# Shaping a minibinder against a BolA family regulator

The target is a BolA family transcriptional regulator from Cellvibrionales, and its binding site mixes strand, helix and loop. The chemical problem is to cover the nonpolar surface while leaving partners for the polar groups among it, since a histidine, hydroxyl or backbone amide pays a price for giving up its water. Any effect on binding described here is estimated from modeled structures and has not been tested experimentally.

Target sequence: MVSVEQSILNALTILKPRYVDLRNESSMHSVPDLSETHFKLTIVSDDFEGKRHVERHQLVYGLLSDQLSGPVHALSMTTFTLDEWTRNNRDIAKSPRCISGSP

Starting minibinder, 88 residues: GNSPEVIIGPLRIIEGGDKVQIIAIGYFYEETLPKGEPPEALVFAFIVPKSITSPEDIINYIEKNYPEEAKMEDGEEHLKALKYKLSQ

At the start, the binder's fourth strand pairs with the target's backbone from His73 to Met77. Its third strand lies against the helical face that carries target Val54, His57 and Tyr61, and its second helix reaches target His29 and Ser30.

Each candidate is made from the running best, initially the starting design, and compared with it. Mutations are always in the binder, as is any residue not marked as the target's.

## The paired strand and its flanks

Arg12Tyr/Ala41Ser is predicted to bind more weakly. Arg12 only grazes target Ser65, while Ala41 rests against target His57 and shares a backbone hydrogen bond with target Met77. The candidate cannot be placed reliably on the target, so what the new side chains do is unknown.

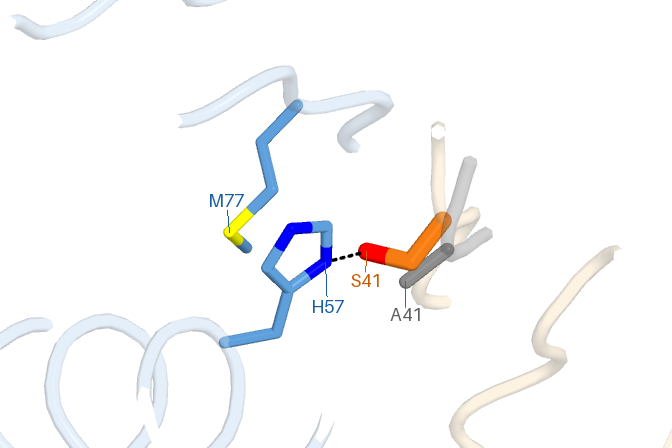
Ala41Ser beside target His57 and Met77, with the old side chain in gray, the new one in orange and target residues in blue. Each close-up shows one of several predicted models, with close polar atoms joined by dashes; the description keeps to bonds found in a majority of the models.

With Ile7Leu/Tyr66Gln, the design is predicted to bind far more weakly. Ile7, on the first strand, meets target Val54, and Tyr66, in a loop, leans on target His73. Altered branching or the missing ring could spoil that fit, but there is no dependable model of the complex to check.

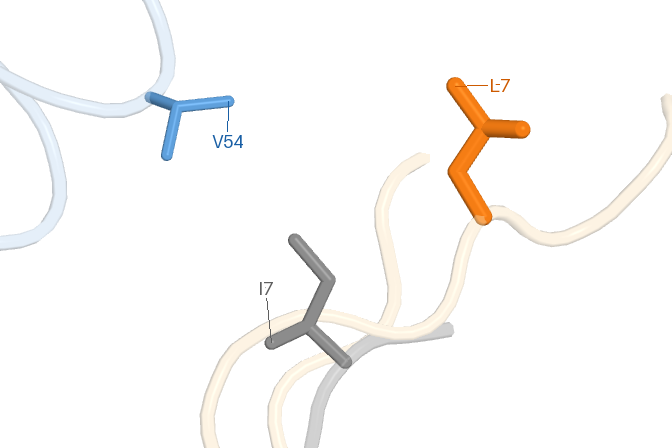
Ile7Leu near target Val54, with the candidate laid onto the earlier design's pose.

Ala41Ser/Ala45Leu, both on the fourth strand, gives a candidate predicted to bind more weakly. Ser41 adds hydrogen bonds to target His57 and Tyr61, and Leu45 reaches beyond target Leu68 to the target's Val72 and His73. However, the binder shifts, losing hydrogen bonds to the target's Ser76, His38 and Ser30 backbone. Larger side chains on a paired strand may gain locally while displacing the rest.

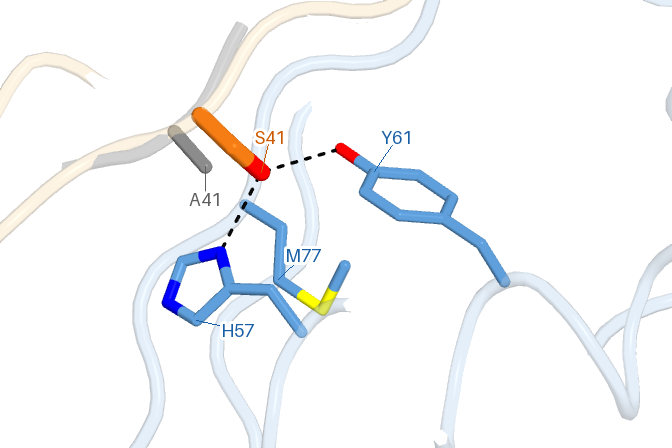
Ala41Ser among target His57, Tyr61 and Met77.

Ile7Val/Ala45Lys leaves predicted binding about the same and is not kept. The shorter Val7 lets go of target Val54, while Lys45 preserves the strand pairing and donates hydrogen bonds to the target's backbone at Leu68, Gly70 and Val72. Phe44 and Tyr66 lose their contacts, so gains and losses may cancel.

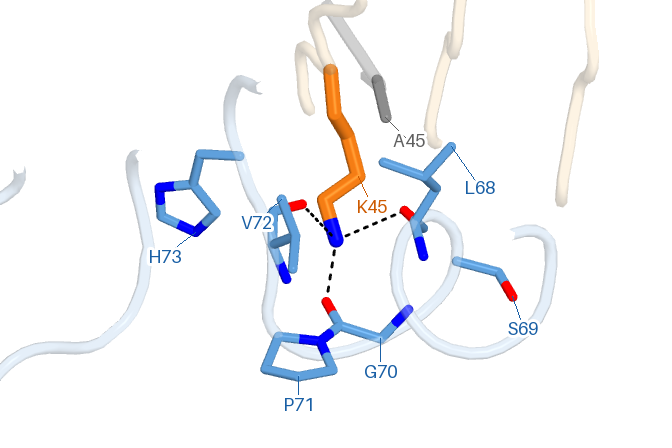
Ala45Lys alongside the target segment from Leu68 to His73.

The Ile14Arg/Gln21Glu candidate is predicted to bind more weakly. Both new side chains hydrogen-bond to target Ser69, replacing Ile14's nonpolar contact there and Gln21's bond to the backbone of target Leu68. Charged groups are costly to strip of water, and these bonds may not repay that cost.

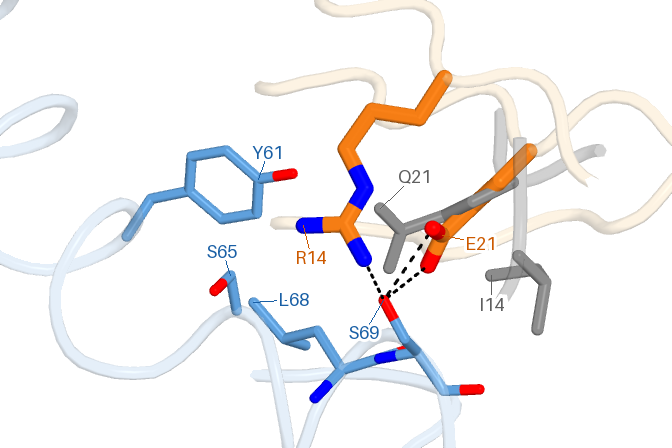
Ile14Arg and Gln21Glu near target Ser65, Leu68 and Ser69.

## The long loop and the second helix

Tyr29Asp/Pro38Ile is predicted to bind more tightly and becomes the running best. Both positions lie in the loop between the third and fourth strands. Asp29 gives up a marginal contact with target Val54, while Ile38 covers target Thr78 and Phe80 as proline did. Elsewhere, Ile23 gains a backbone hydrogen bond to target Tyr61, and Ile25 reaches target His57. A nonpolar side chain without proline's backbone constraint may let the sheet settle better, though Asp29 could also contribute.

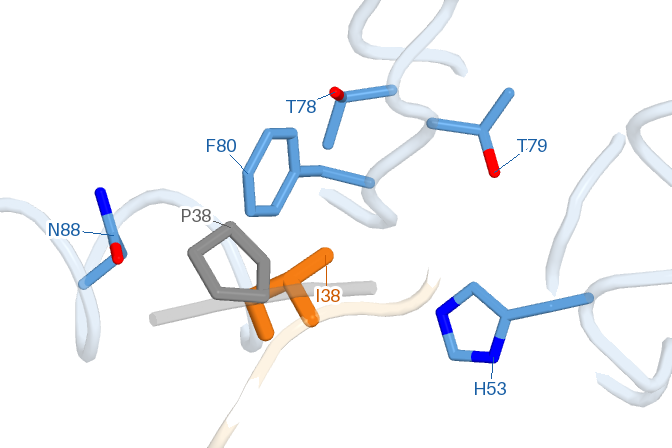
Pro38Ile with target Thr78, Phe80 and their neighbors.

Adding Pro39Leu/Glu68Phe yields a design predicted to bind more weakly. Leu39 keeps proline's contact with target His53. On the second helix, Glu68 lies against target His29 and hydrogen-bonds to target Ser30, whereas Phe68, whose ring cannot make that bond, turns to target His38. Losing this polar attachment is one plausible cost, and loosening the loop is another.

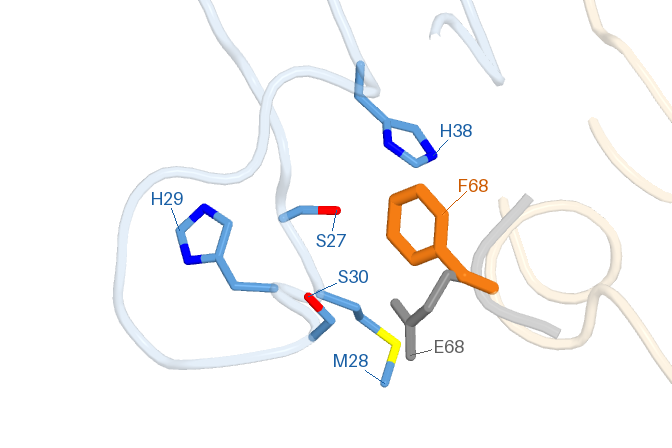
Glu68Phe near target His29, Ser30 and His38.

## The sheet against the target's helical face

Ile14Ser/Ile25Asn is predicted to bind more weakly. Ser14 loses what was only a faint touch on target Ser69. Ile25 spans target His57 and Tyr61, but Asn25 retains only the tyrosine, and nearby Ile23 loses contacts too. A polar amide is probably a poorer cover for these rings than a hydrocarbon.

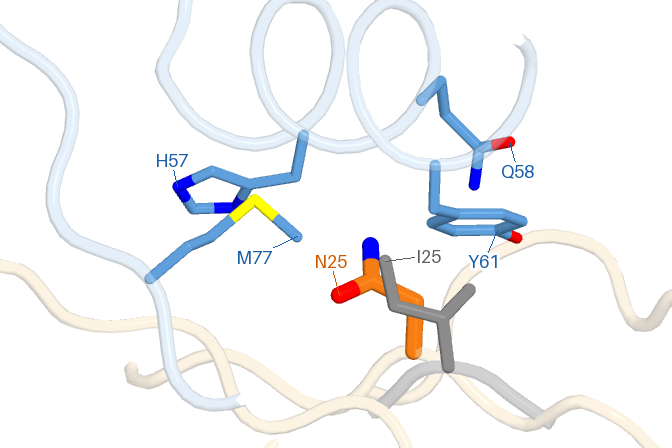
Ile25Asn facing target His57, Gln58 and Tyr61.

For Pro10Val/Tyr27Ala, the prediction is again weaker binding. Position 10 skims target Tyr61 with either side chain. Tyr27 lies across target Val54, His57 and Gln58, while alanine scarcely reaches the histidine, so the candidate likely suffers from leaving part of the helix uncovered.

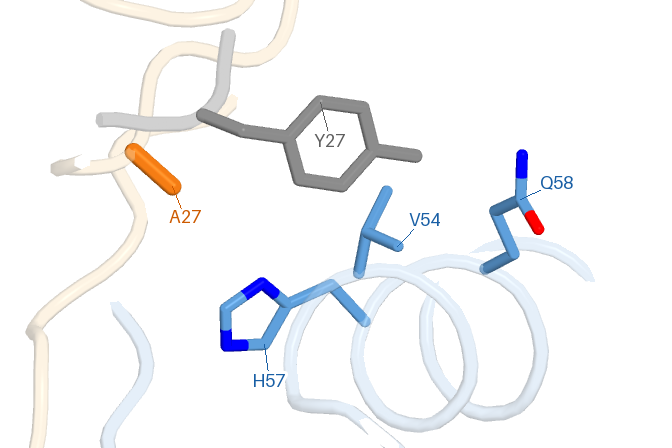
Tyr27Ala opposite target Val54, His57 and Gln58.

## The loop leading into the paired strand

Ile38Pro/Ala45Lys is predicted to bind far more weakly. The restored proline still meets target Thr78 and Phe80, and Lys45 bonds to the target's backbone at Leu68 and Gly70. Yet Arg12 and Gln21 lose contacts, and Ile23's bond to target Tyr61 disappears. Lys45 was tolerated alongside Val7, which casts suspicion on the proline without isolating it.

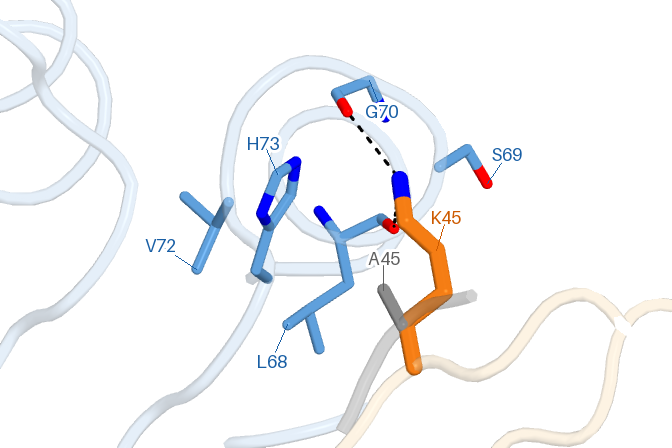
Ala45Lys beside target Leu68, Gly70 and His73.

With Gln21Ile/Pro39Thr, the binder is expected to bind more weakly. Ile21 stays against target Ser69, as glutamine did. Thr39 trades proline's contact with target His53 for a backbone hydrogen bond to target His57, and Ile38 slips off target Thr78. Both replacements of Pro39 accompany a decline, suggesting that its rigid ring helps shape the loop.

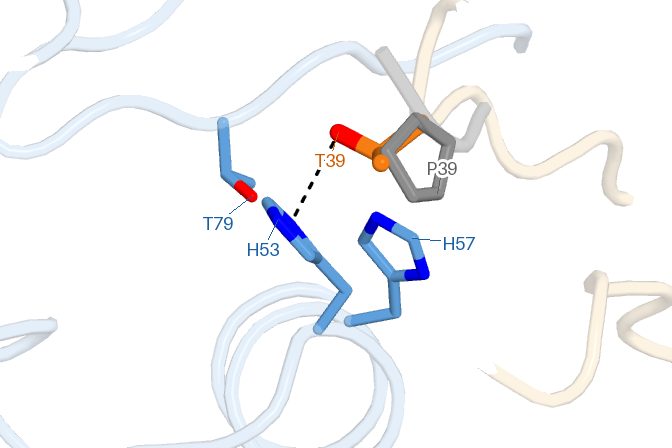
Pro39Thr with target His53, His57 and Thr79.

The Glu30Lys/Tyr66Arg candidate is predicted to bind far more weakly. It removes Glu30's hydrogen bond to target His53 and the aromatic ring beside target His73. No trustworthy arrangement of the complex emerges, so repulsion between Lys30 and the nearby target Arg52 is only a conjecture.

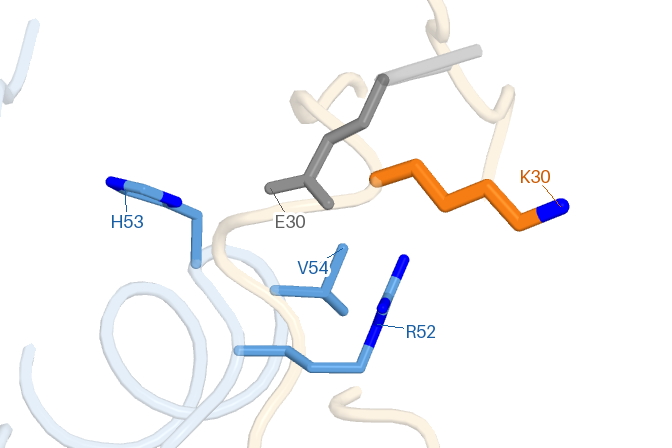
Glu30Lys near target Arg52, His53 and Val54, overlaid on the earlier design's pose.

Arg12Phe/Glu40Asn is also predicted to bind far more weakly. Phe12 remains against target Tyr61 but cannot replace arginine's hydrogen bond to the backbone of target Ser65. Asn40 loses glutamate's bond to target Ser76 and only brushes the strand, while Ile23 loosens its hold on target Tyr61 and Leu68. Either mutation could be responsible.

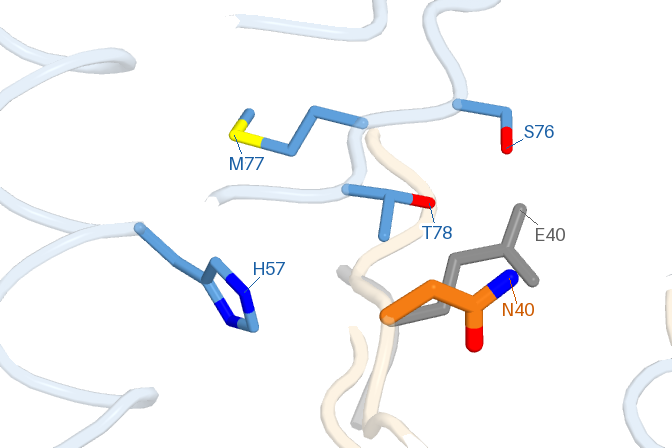
Glu40Asn near target His57, Ser76, Met77 and Thr78.

Glu40Trp/Phe44Asp produces a design predicted to bind far more weakly, with no reliable bound structure. A bulky ring replaces the hydrogen-bonding partner of target Ser76, and a carboxylate replaces the ring covering target Ala74. Crowding at position 40 and a charge against a methyl group at position 44 are both possible liabilities.

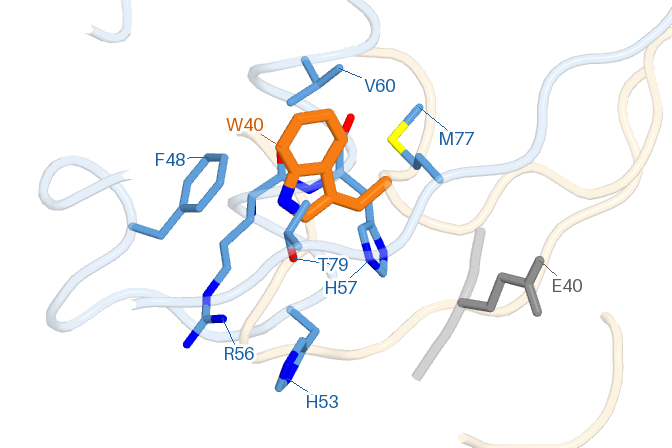
Glu40Trp placed on the earlier design's pose, near target His53, Arg56, His57 and Met77.

## The third strand and the binder's helices

Ile25Ser/Glu68Ser is predicted to bind far more weakly. Each serine keeps only part of its predecessor's reach: Ser25 holds target Tyr61 but not His57, and Ser68 holds target His29 but not Ser30. Tyr27 also withdraws from target His57 and Gln58. Shortening side chains in separate regions may loosen both at once.

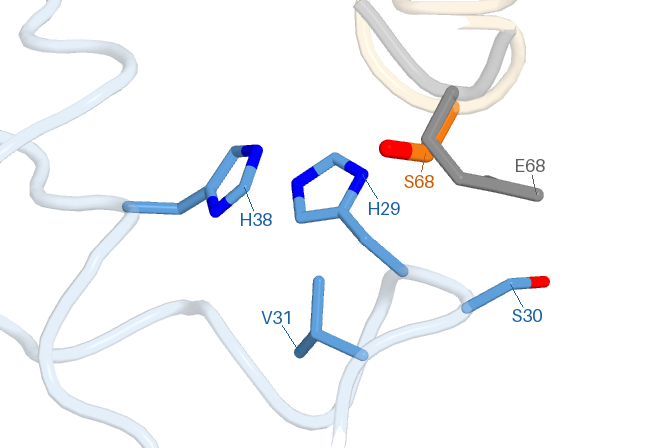
Glu68Ser beside target His29, Ser30, Val31 and His38.

With Gln21Tyr/Glu68Tyr, the design is predicted to bind more weakly. Tyr21 loses glutamine's contact with target Ser69, and Tyr68 touches target His29 without bonding to target Ser30. Met72 also leaves that histidine. The added aromatic surface apparently finds little to cover.

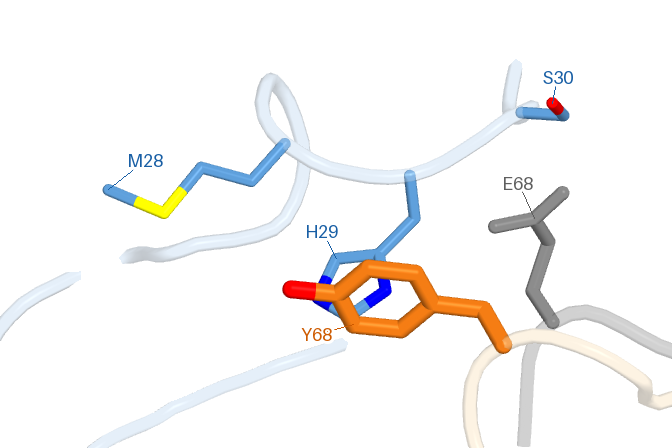
Glu68Tyr next to target Met28, His29 and Ser30.

Ile25Leu/Tyr84Arg is predicted to bind more tightly, and both mutations join the running best. Leucine stays nonpolar but branches farther from the backbone, adding target Gln58 to the contacts with target His57 and Tyr61. Tyr27 gives up target His57 and Gln58, while Glu30 gains target Arg52 and a bond to the backbone of target His53. Position 84, on the third helix, has no lasting target contact before or after. A better fit at position 25 is the simplest reading, though Arg84 may act indirectly.

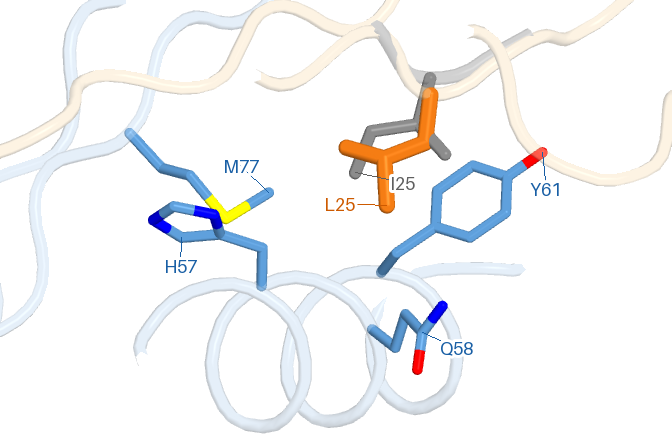
Ile25Leu against target His57, Gln58 and Tyr61.

## The first strand and the entry to the fourth

The Val6Tyr/Glu40Val candidate is predicted to bind more tightly and becomes the running best. Neither residue at position 6 steadily engages the target. Val40 gives up the hydrogen bond to target Ser76 and makes only glancing contacts, but neighboring Ala41 now nestles against target Met77. Tyr66 and Glu69 release target His73.

The contacts do not readily explain this gain. Valine's preference for extended backbones may help the adjoining strand, or Tyr6 may support the fold. Either way, the bond to target Ser76 appears dispensable, so its loss alone is a doubtful explanation for the earlier results at position 40.

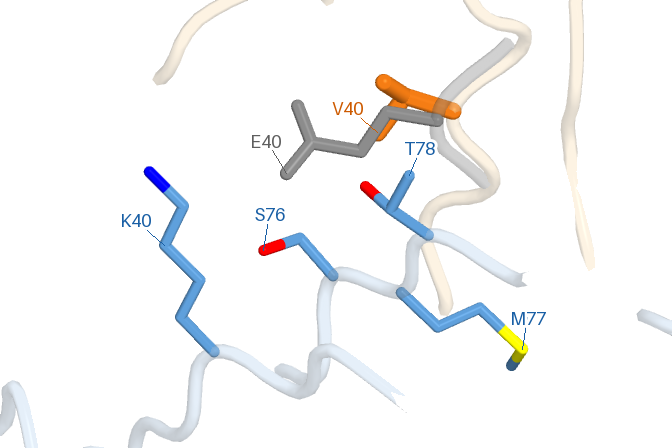
Glu40Val near target Lys40, Ser76, Met77 and Thr78.

## The interface as a whole

The overall best carries Val6Tyr/Ile25Leu/Tyr29Asp/Pro38Ile/Glu40Val/Tyr84Arg and is predicted to bind far more tightly than the starting design.

Its sequence: GNSPEYIIGPLRIIEGGDKVQIIALGYFDEETLPKGEIPVALVFAFIVPKSITSPEDIINYIEKNYPEEAKMEDGEEHLKALKRKLSQ

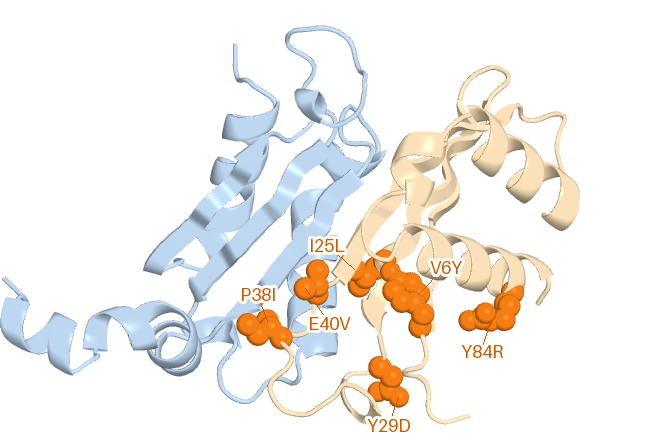
The whole final complex, with the target in pale blue, the binder in pale orange and side chains that differ from the start as orange spheres.

The predictions favor a binder whose backbone at positions 41, 43 and 45 pairs with target Met77, Leu75 and His73. Alanine suits positions 41 and 45, with Phe44 covering target Ala74. The target's helical face calls for substantial nonpolar or aromatic side chains, supplied by Ile23, Leu25, Tyr27 and Val43. In the long loop, the favored combination is Ile38 against target Phe80, Pro39 against target His53, and valine at position 40.

Polar groups suit the rim. Arg12 bonds to the backbone of target Ser65, Gln21 meets target Ser69, and Glu30 bonds to target His53 beside a salt bridge from Glu31 to target Arg52. Glu68 and Glu69 face target His29 and His38.

Because the mutations come in pairs, single-residue lessons remain tentative. The predictions argue against small polar residues at position 25, truncation at 27, positive charge at 30, negative charge at 44, and replacing Arg12, Gln21, Pro39, Tyr66 or Glu68. They also caution against adding a local hydrogen bond if it unseats the rest of the interface.